# Redesigning a minibinder against a DUF86 domain-containing protein

The target, a DUF86 domain-containing protein from Cyanophyceae: MHDLAVLLDIYHAITLIFQYSHNVSYQELEANQEKQDAILRRITIIGEATKRLSPEFRQEHPSIPWKEIAGMRDIISHKYDEVDLAEVWTVIQINLPTLHNYIVTLLPEKNG

The starting minibinder, 68 residues long: MSELAEKVKRILRELAEVSPSGAFKVTLAMLERNPGEARRILESLRRYAETADPAIREILERKLEEIQ

A model of the two together, with the target as the first chain:
């Protein structure tokens, strides 16, 4: 199903961000441009993938703020070359764990 | 149950006022759609406070004390 494939893309991108940021302090992230670029790319993927979800799917899952998640990419990338790392840090520490938990509950439909 | 969610929403609104980041607005939208996530979000905010900017940390410490 197209929408399920999109959800899996989002889930995978979040998982990679957690891997890239595992045991990484804010100062370490500030000094590591490769890691910054990798995280930023995955956040962009999450926002773009969210825009590809069907309107019907989003209506069936109103407990997820799809519009706000899609705008998350714009928040992070509003400066093309100079991203606000504090914004990125907040997304990693607060938004992505919460979003990840939501997505996980949607993927397994076996329990209902 | 929704009482915890209302308290956490108030914290997120205040954080969104002092932070230029849209990230707290996304978290607020998540909580508005899923009040049952309030405890999980609260725990994330408590952990975040240990690494936050001083201004955000001050708000979190004060407001989180009220919830206990």
């Amino acid at each position: 199903m197209h929408d399920l494939a999109v959800l899996l893309d989002i889930y995978h991108a979040i998982t990679l961000i957690f891997q890239y940021s595992h045991n990484v302090s804010y100062q370490e992230l500030e000094a590591n441009q490769e890691k910054q670029d990798a995280i930023l790319r995955r956040i962009t993927i999450i926002g773009e993938a969210t825009k590809r979800l069907s309107p019907e799917f989003r209506q069936e899952h109103p407990s997820i703020p799809w519009k706000e998640i899609a705008g998350m990419r714009d928040i992070i990338s509003h400066k093309y070359d100079e991203v606000d790392l504090a914004e990125v840090w907040t997304v990693i520490q607060i938004n992505l764990p919460t979003l990840h938990n939501y997505i996980v509950t949607l993927l397994p439909e076996k329990n209902g | 149950m929704s009482e915890l969610a209302e308290k956490v929403k108030r914290i997120l609104r205040e954080l969104a006022e002092v932070s230029p980041s849209g990230a707290f607005k996304v978290t607020l939208a998540m909580l508005e759609r899923n009040p049952g996530e309030a405890r999980r979000i609260l725990e994330s905010l408590r952990r975040y406070a240990e690494t936050a900017d001083p201004a955000i940390r001050e708000i979190l410490e004060r407001k989180l004390e009220e919830i206990q």

The site combined a target loop, P62 to P65, with neighbouring helices. These offered nonpolar surface at W89 and I94, alongside polar residues such as E87, T90, N95, T98 and N101. The binder faced the site mainly with its second and third helices.

All structures and binding effects described here were computed, and none was measured. Each variant was made from the best design so far, called the baseline, and compared with it.

## 1. T27Y+R33F+R40Y

Computed for T27Y+R33F+R40Y: weaker binding to the target. In the baseline, binder T27 on helix 2 lay against target I94 and hydrogen-bonded to N95. Binder R33 bonded to the target backbone at P62 and I64, while binder R40 on helix 3 touched target N101.

The variant could not be placed reliably on the target, so its contacts were unknown. The rings may have been too bulky or may have cost hydrogen bonds, but no single change could be blamed. The starting design remained the baseline.

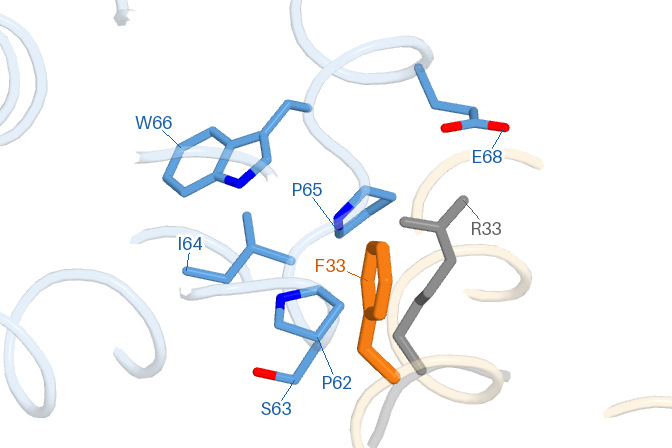
R33F, with the variant laid onto the earlier design's pose, showing the old side chain in gray, the new one in orange and target residues P62 to W66 and E68 in blue. The close-ups each come from a single predicted structure, whose polar contacts are dashed; a bond that most other predictions lack is treated as absent in the text.

## 2. T51K

The predicted outcome of T51K for engagement of the target was essentially no change. On binder helix 3, threonine only grazed target W89, and the longer, positively charged lysine did no more. Elsewhere, binder S21 stopped packing against target E87, at no evident cost. The change was not kept.

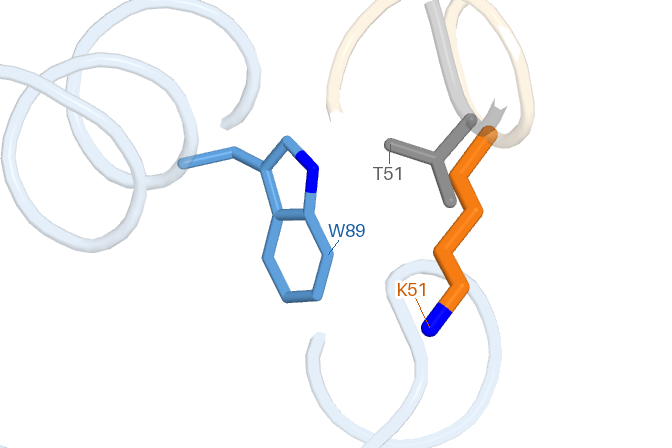
T51K beside target W89.

## 3. N34D

With N34D introduced, the predicted affinity of the binder for the target rose. In the loop between binder helices 2 and 3, asparagine had rested on target S63 and hydrogen-bonded to its backbone. Aspartate, similar in shape but negatively charged, only brushed target S63 and Y102.

Binder R40 gained contact with target T98, and binder T51 with target W89, while some packing on target E87, P65 and I69 disappeared. These mixed shifts did not explain the gain. N34D entered the baseline.

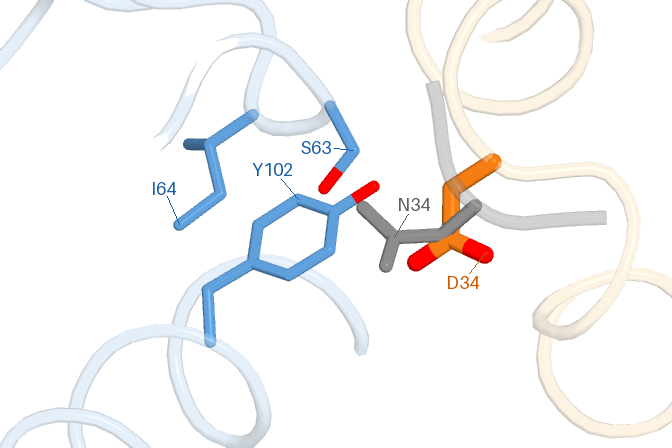
N34D with target S63, I64 and Y102.

## 4. E37F

Computed for E37F: much tighter binding to the target. The glutamate on binder helix 3 had lain against target T98 and Y102 and hydrogen-bonded to N101. Phenylalanine gave up that bond, kept T98 and Y102, and reached S63 and I64 in the target loop. Contacts along binder helix 2 also shifted.

The ring thus bridged the target's loop and a helix, probably filling a space better suited to a nonpolar group than to a carboxylate, which is costly to remove from water. Since E37F came alone, the gain could be credited to it, and it was carried forward.

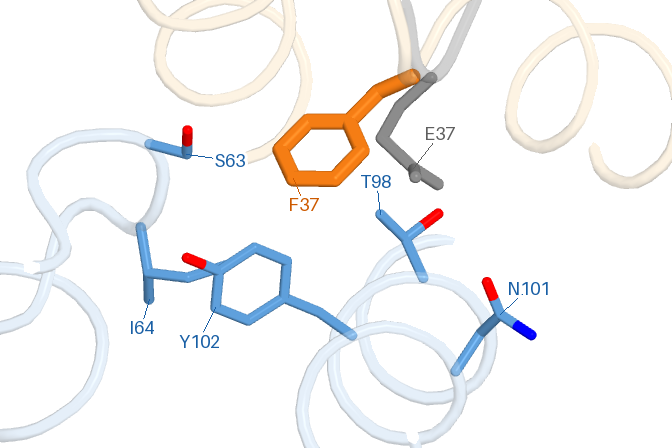
E37F among target S63, I64, T98, N101 and Y102.

## 5. A29M+R33Y+D34L

The modelled outcome of A29M+R33Y+D34L for engagement of the target was a large loss. All these binder positions had faced the target loop: A29 touched target P65, R33 lay along target S63 to P65 and bonded to the backbone of P62, and D34 by now hydrogen-bonded to target S63.

No dependable bound arrangement emerged for the variant. Plausibly, the loop's exposed polar groups were poorly served by more hydrophobic partners, although the changes were not separated. The baseline stood.

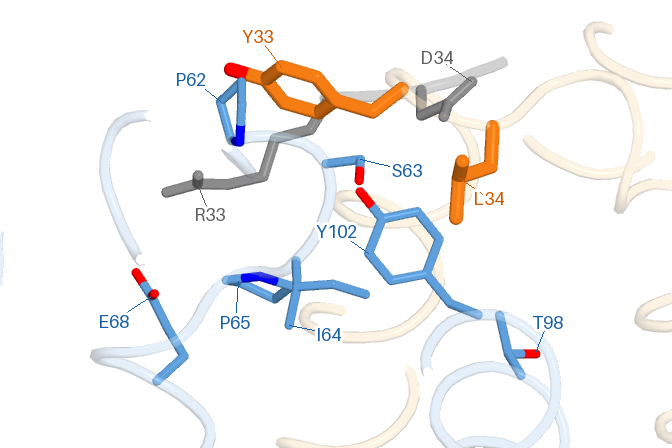
R33Y+D34L near target P62 to P65, E68, T98 and Y102.

## 6. F24L+A29L+R40F

With F24L+A29L+R40F introduced, the computed affinity held about steady. On binder helix 2, L24 met target T90 as phenylalanine had, and L29 reached target E68 as well as P65. On helix 3, F40 kept the arginine's contacts with target T98 and N101 and added P97.

Losses elsewhere, including the hydrogen bond from binder S44 to the backbone of target Q93, may have offset these additions. Touching more of the target was not enough in itself, and the changes were dropped.

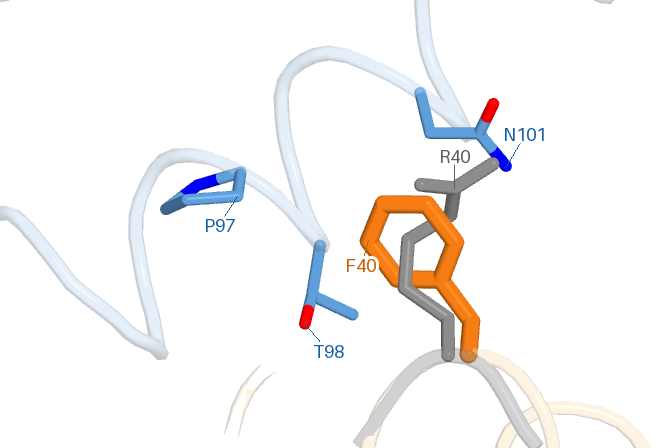
R40F against target P97, T98 and N101.

## 7. A23W

Computed for A23W: much weaker binding to the target. Near the start of binder helix 2, alanine had nestled against target T90 while its backbone hydrogen-bonded to target E87 and N95. Tryptophan spread over a broader patch, including target E68, M72, I75 and V91, but those backbone bonds vanished.

A small side chain probably let the helix approach closely enough for its main chain to bond, whereas the bulky indole displaced it. Alanine was retained.

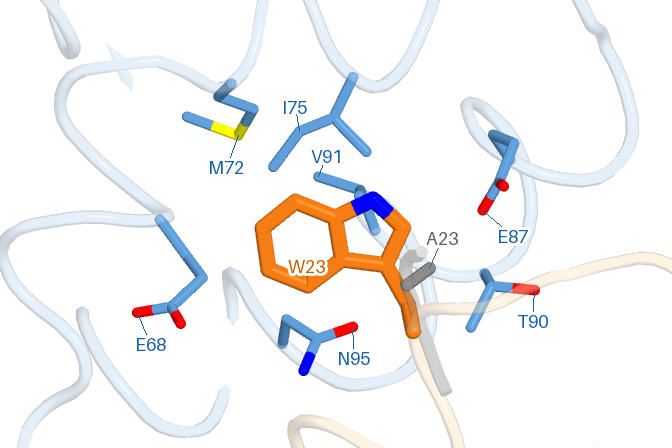
A23W among target E68, M72, I75, E87, T90, V91 and N95.

## 8. R40E+Y48F+T51S

The predicted outcome of R40E+Y48F+T51S, all on binder helix 3, was an improvement in engagement. Binder E40 stayed against target T98 and N101 and added a hydrogen bond to N101, whose amide can donate to a carboxylate. Binder F48 lost the tyrosine's hydrogen bond to target T90 but kept its packing on W89, T90, Q93 and I94. Binder S51, like threonine before it, touched and bonded to target W89.

The new bond may have helped, and the tyrosine hydroxyl seemed dispensable, but the credit belonged to the set. All three changes joined the baseline.

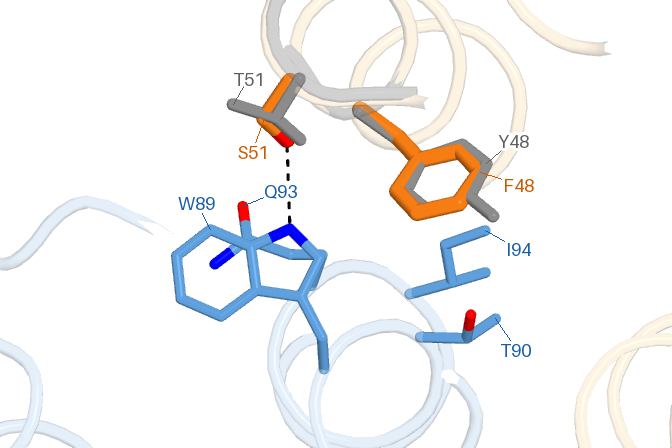
Y48F+T51S with target W89, T90, Q93 and I94.

## 9. A29M+E40M+F48L

With A29M+E40M+F48L introduced, the expected affinity fell. Binder M29 gained contact with target E68, but M40 lacked the glutamate's hydrogen bond to target N101. Binder L48 still met target Q93 and I94, yet no longer reached W89 or T90.

Leucine is hydrophobic but lacks a ring's broad, flat face. Either that reduced coverage or the missing bond could have contributed to the loss, and the variant was set aside.

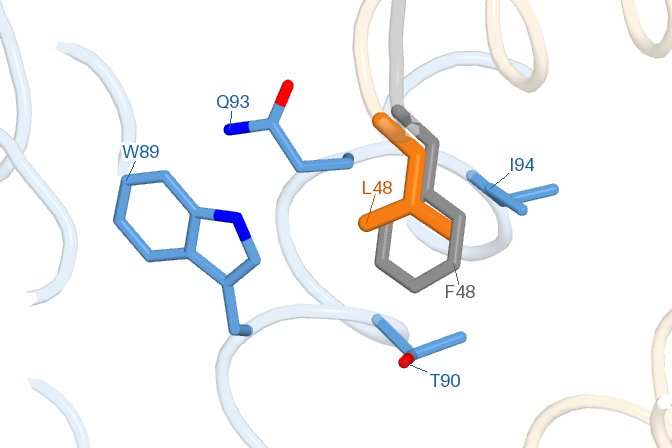
F48L beside target W89, T90, Q93 and I94.

## 10. P20G+A49V+E50D

Computed for P20G+A49V+E50D: tighter binding to the target. Binder position 20, in the loop before helix 2, only skimmed target E87 as either proline or glycine. Binder positions 49 and 50 on helix 3 had no lasting contact with the target before or after.

The contacts therefore offered no explanation. Glycine might have relaxed the loop, or the helix changes might have adjusted the binder's own fold. The set became part of the baseline.

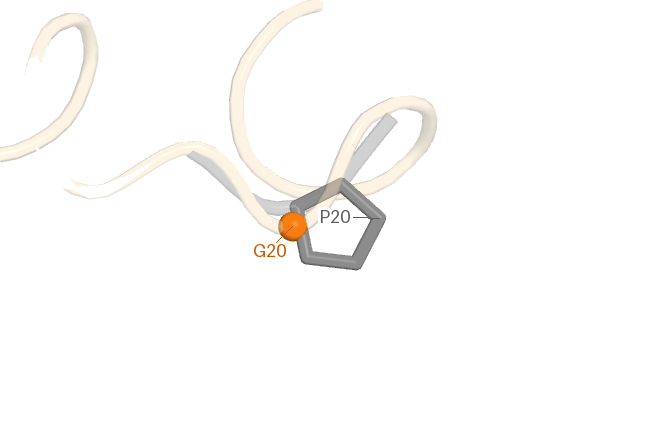
P20G, with no target residue near enough to be drawn.

## 11. F37E+E40K+F48Y

The computed outcome of F37E+E40K+F48Y for engagement of the target was a large loss. Back as glutamate, binder residue 37 no longer bridged the target loop and helix, making only glancing contact with target T98, N101 and Y102. Binder K40 lost the hydrogen bond to target N101, and binder R33 and D34 lost theirs to target P62 and S63.

Binder Y48 regained its bond to target T90, and binder R33 formed a salt bridge with target E68, but these did not compensate. Given variant 4, removing the ring at 37 was a likely major cause. The baseline was unchanged.

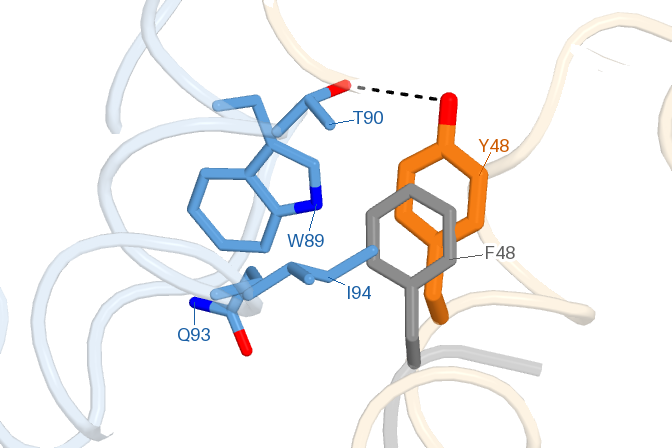
F48Y with target W89, T90, Q93 and I94.

## 12. V26I

With V26I introduced, the modelled affinity stayed about level. Valine on binder helix 2 had sat loosely near target P65, E68, I69, I75 and N95. Isoleucine, larger by one carbon, settled against E68, I75 and N95. There was apparently room for it but little reward for filling that room, so valine stayed.

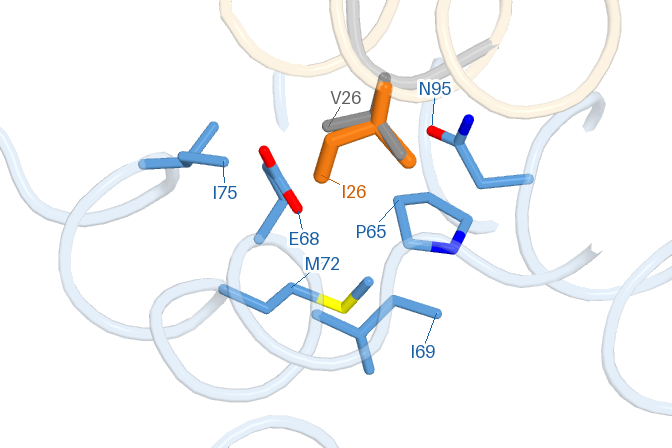
V26I among target P65, E68, I69, M72, I75 and N95.

## 13. F48D

Computed for F48D: much weaker binding to the target. The phenylalanine on binder helix 3 had covered target W89, Q93 and I94. Aspartate hydrogen-bonded to W89 but packed only against Q93, and binder S51 also lost its packing on target W89.

A short, charged side chain was probably a poor match for this largely nonpolar patch, even with a new hydrogen bond. Unlike the earlier variants at 48, this one isolated the position. F48 was retained.

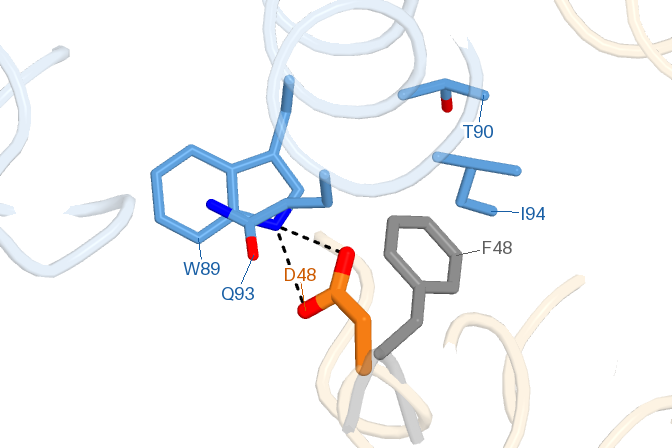
F48D facing target W89, T90, Q93 and I94.

## 14. G22N

The predicted outcome of G22N for engagement of the target was no appreciable change. At the start of binder helix 2, asparagine preserved the glycine's backbone hydrogen bond to target E87 and added contact with I75. Binder V26 also came against target E68. The preserved bond may have mattered more than the added packing, and the baseline kept glycine.

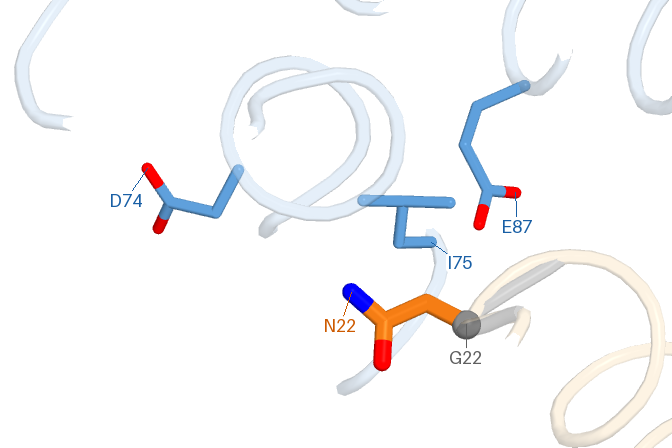
G22N near target D74, I75 and E87.

## 15. D53E

With D53E introduced, the predicted affinity held roughly steady. Aspartate, in the binder loop after helix 3, had no persistent target contact, and the longer glutamate just brushed target A86. Keeping the same charge at the rim of the interface presumably altered little. The change was not adopted.

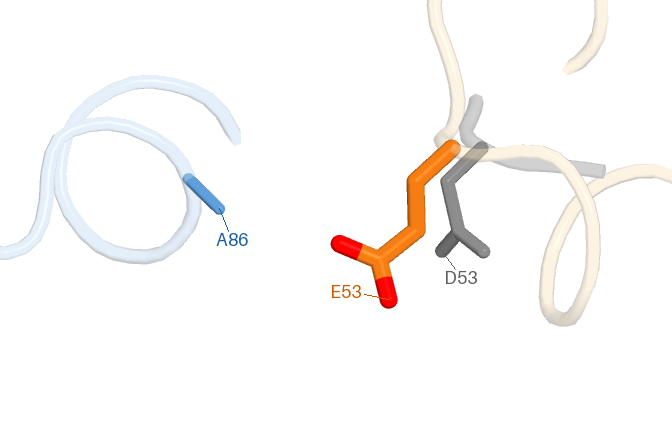
D53E near target A86.

## 16. I41T

Computed for I41T: weaker binding to the target. Isoleucine on binder helix 3 had scarcely touched target T98, and threonine made no stable contact. So small a difference did not account for the loss. Isoleucine may instead have supported the binder's own packing, which a smaller, more polar residue would do less well. I41 stayed.

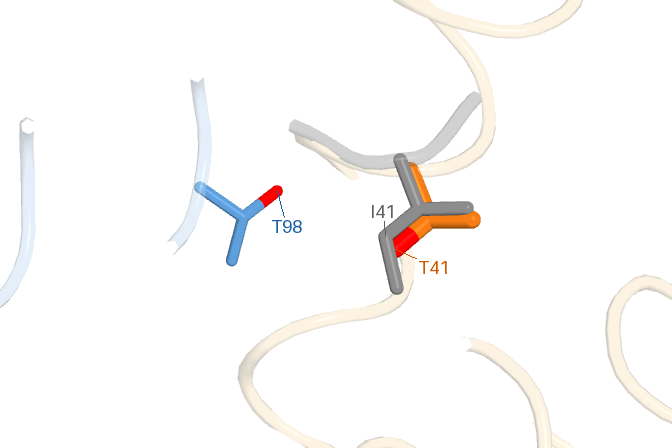
I41T near target T98.

## What the target wants from a binder

The best design was variant 10, carrying P20G+N34D+E37F+R40E+Y48F+A49V+E50D+T51S. It was predicted to bind much more tightly than the starting design, with a confidently modelled interface.

Its sequence: MSELAEKVKRILRELAEVSGSGAFKVTLAMLERDPGFAREILESLRRFVDSADPAIREILERKLEEIQ

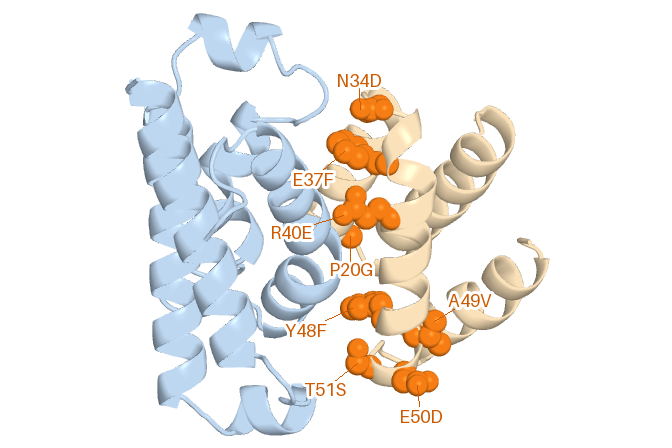
The whole final complex, with the target in pale blue, the binder in pale orange and side chains that differ from the start as orange spheres.

The predictions favored two aromatic anchors on binder helix 3: phenylalanine at 37, spanning target S63, I64, T98 and Y102, and phenylalanine at 48, covering target W89, Q93 and I94. Single changes showed that an acidic residue at either position fared far worse. On helix 2, they favored a small residue at 23, whose backbone bonded to target E87 and N95, supported by binder S21 and G22 bonding to E87.

Around these, the favored design placed polar binder residues against polar target groups: T27 at target N95, R33 and D34 at the target loop, E40 at target N101 and S51 at the indole of target W89. Evidence for most of these was less direct, since it came from combined changes. The predictions also favored isoleucine over threonine at 41, and G20, V49 and D50 as a set, despite little target contact.

The changes to avoid were bulk at 23, acidic side chains in place of the aromatic anchors, and wholesale hydrophobic replacement of the residues facing the target loop. Larger side chains at 22, 26 or 29 added contacts without any predicted gain.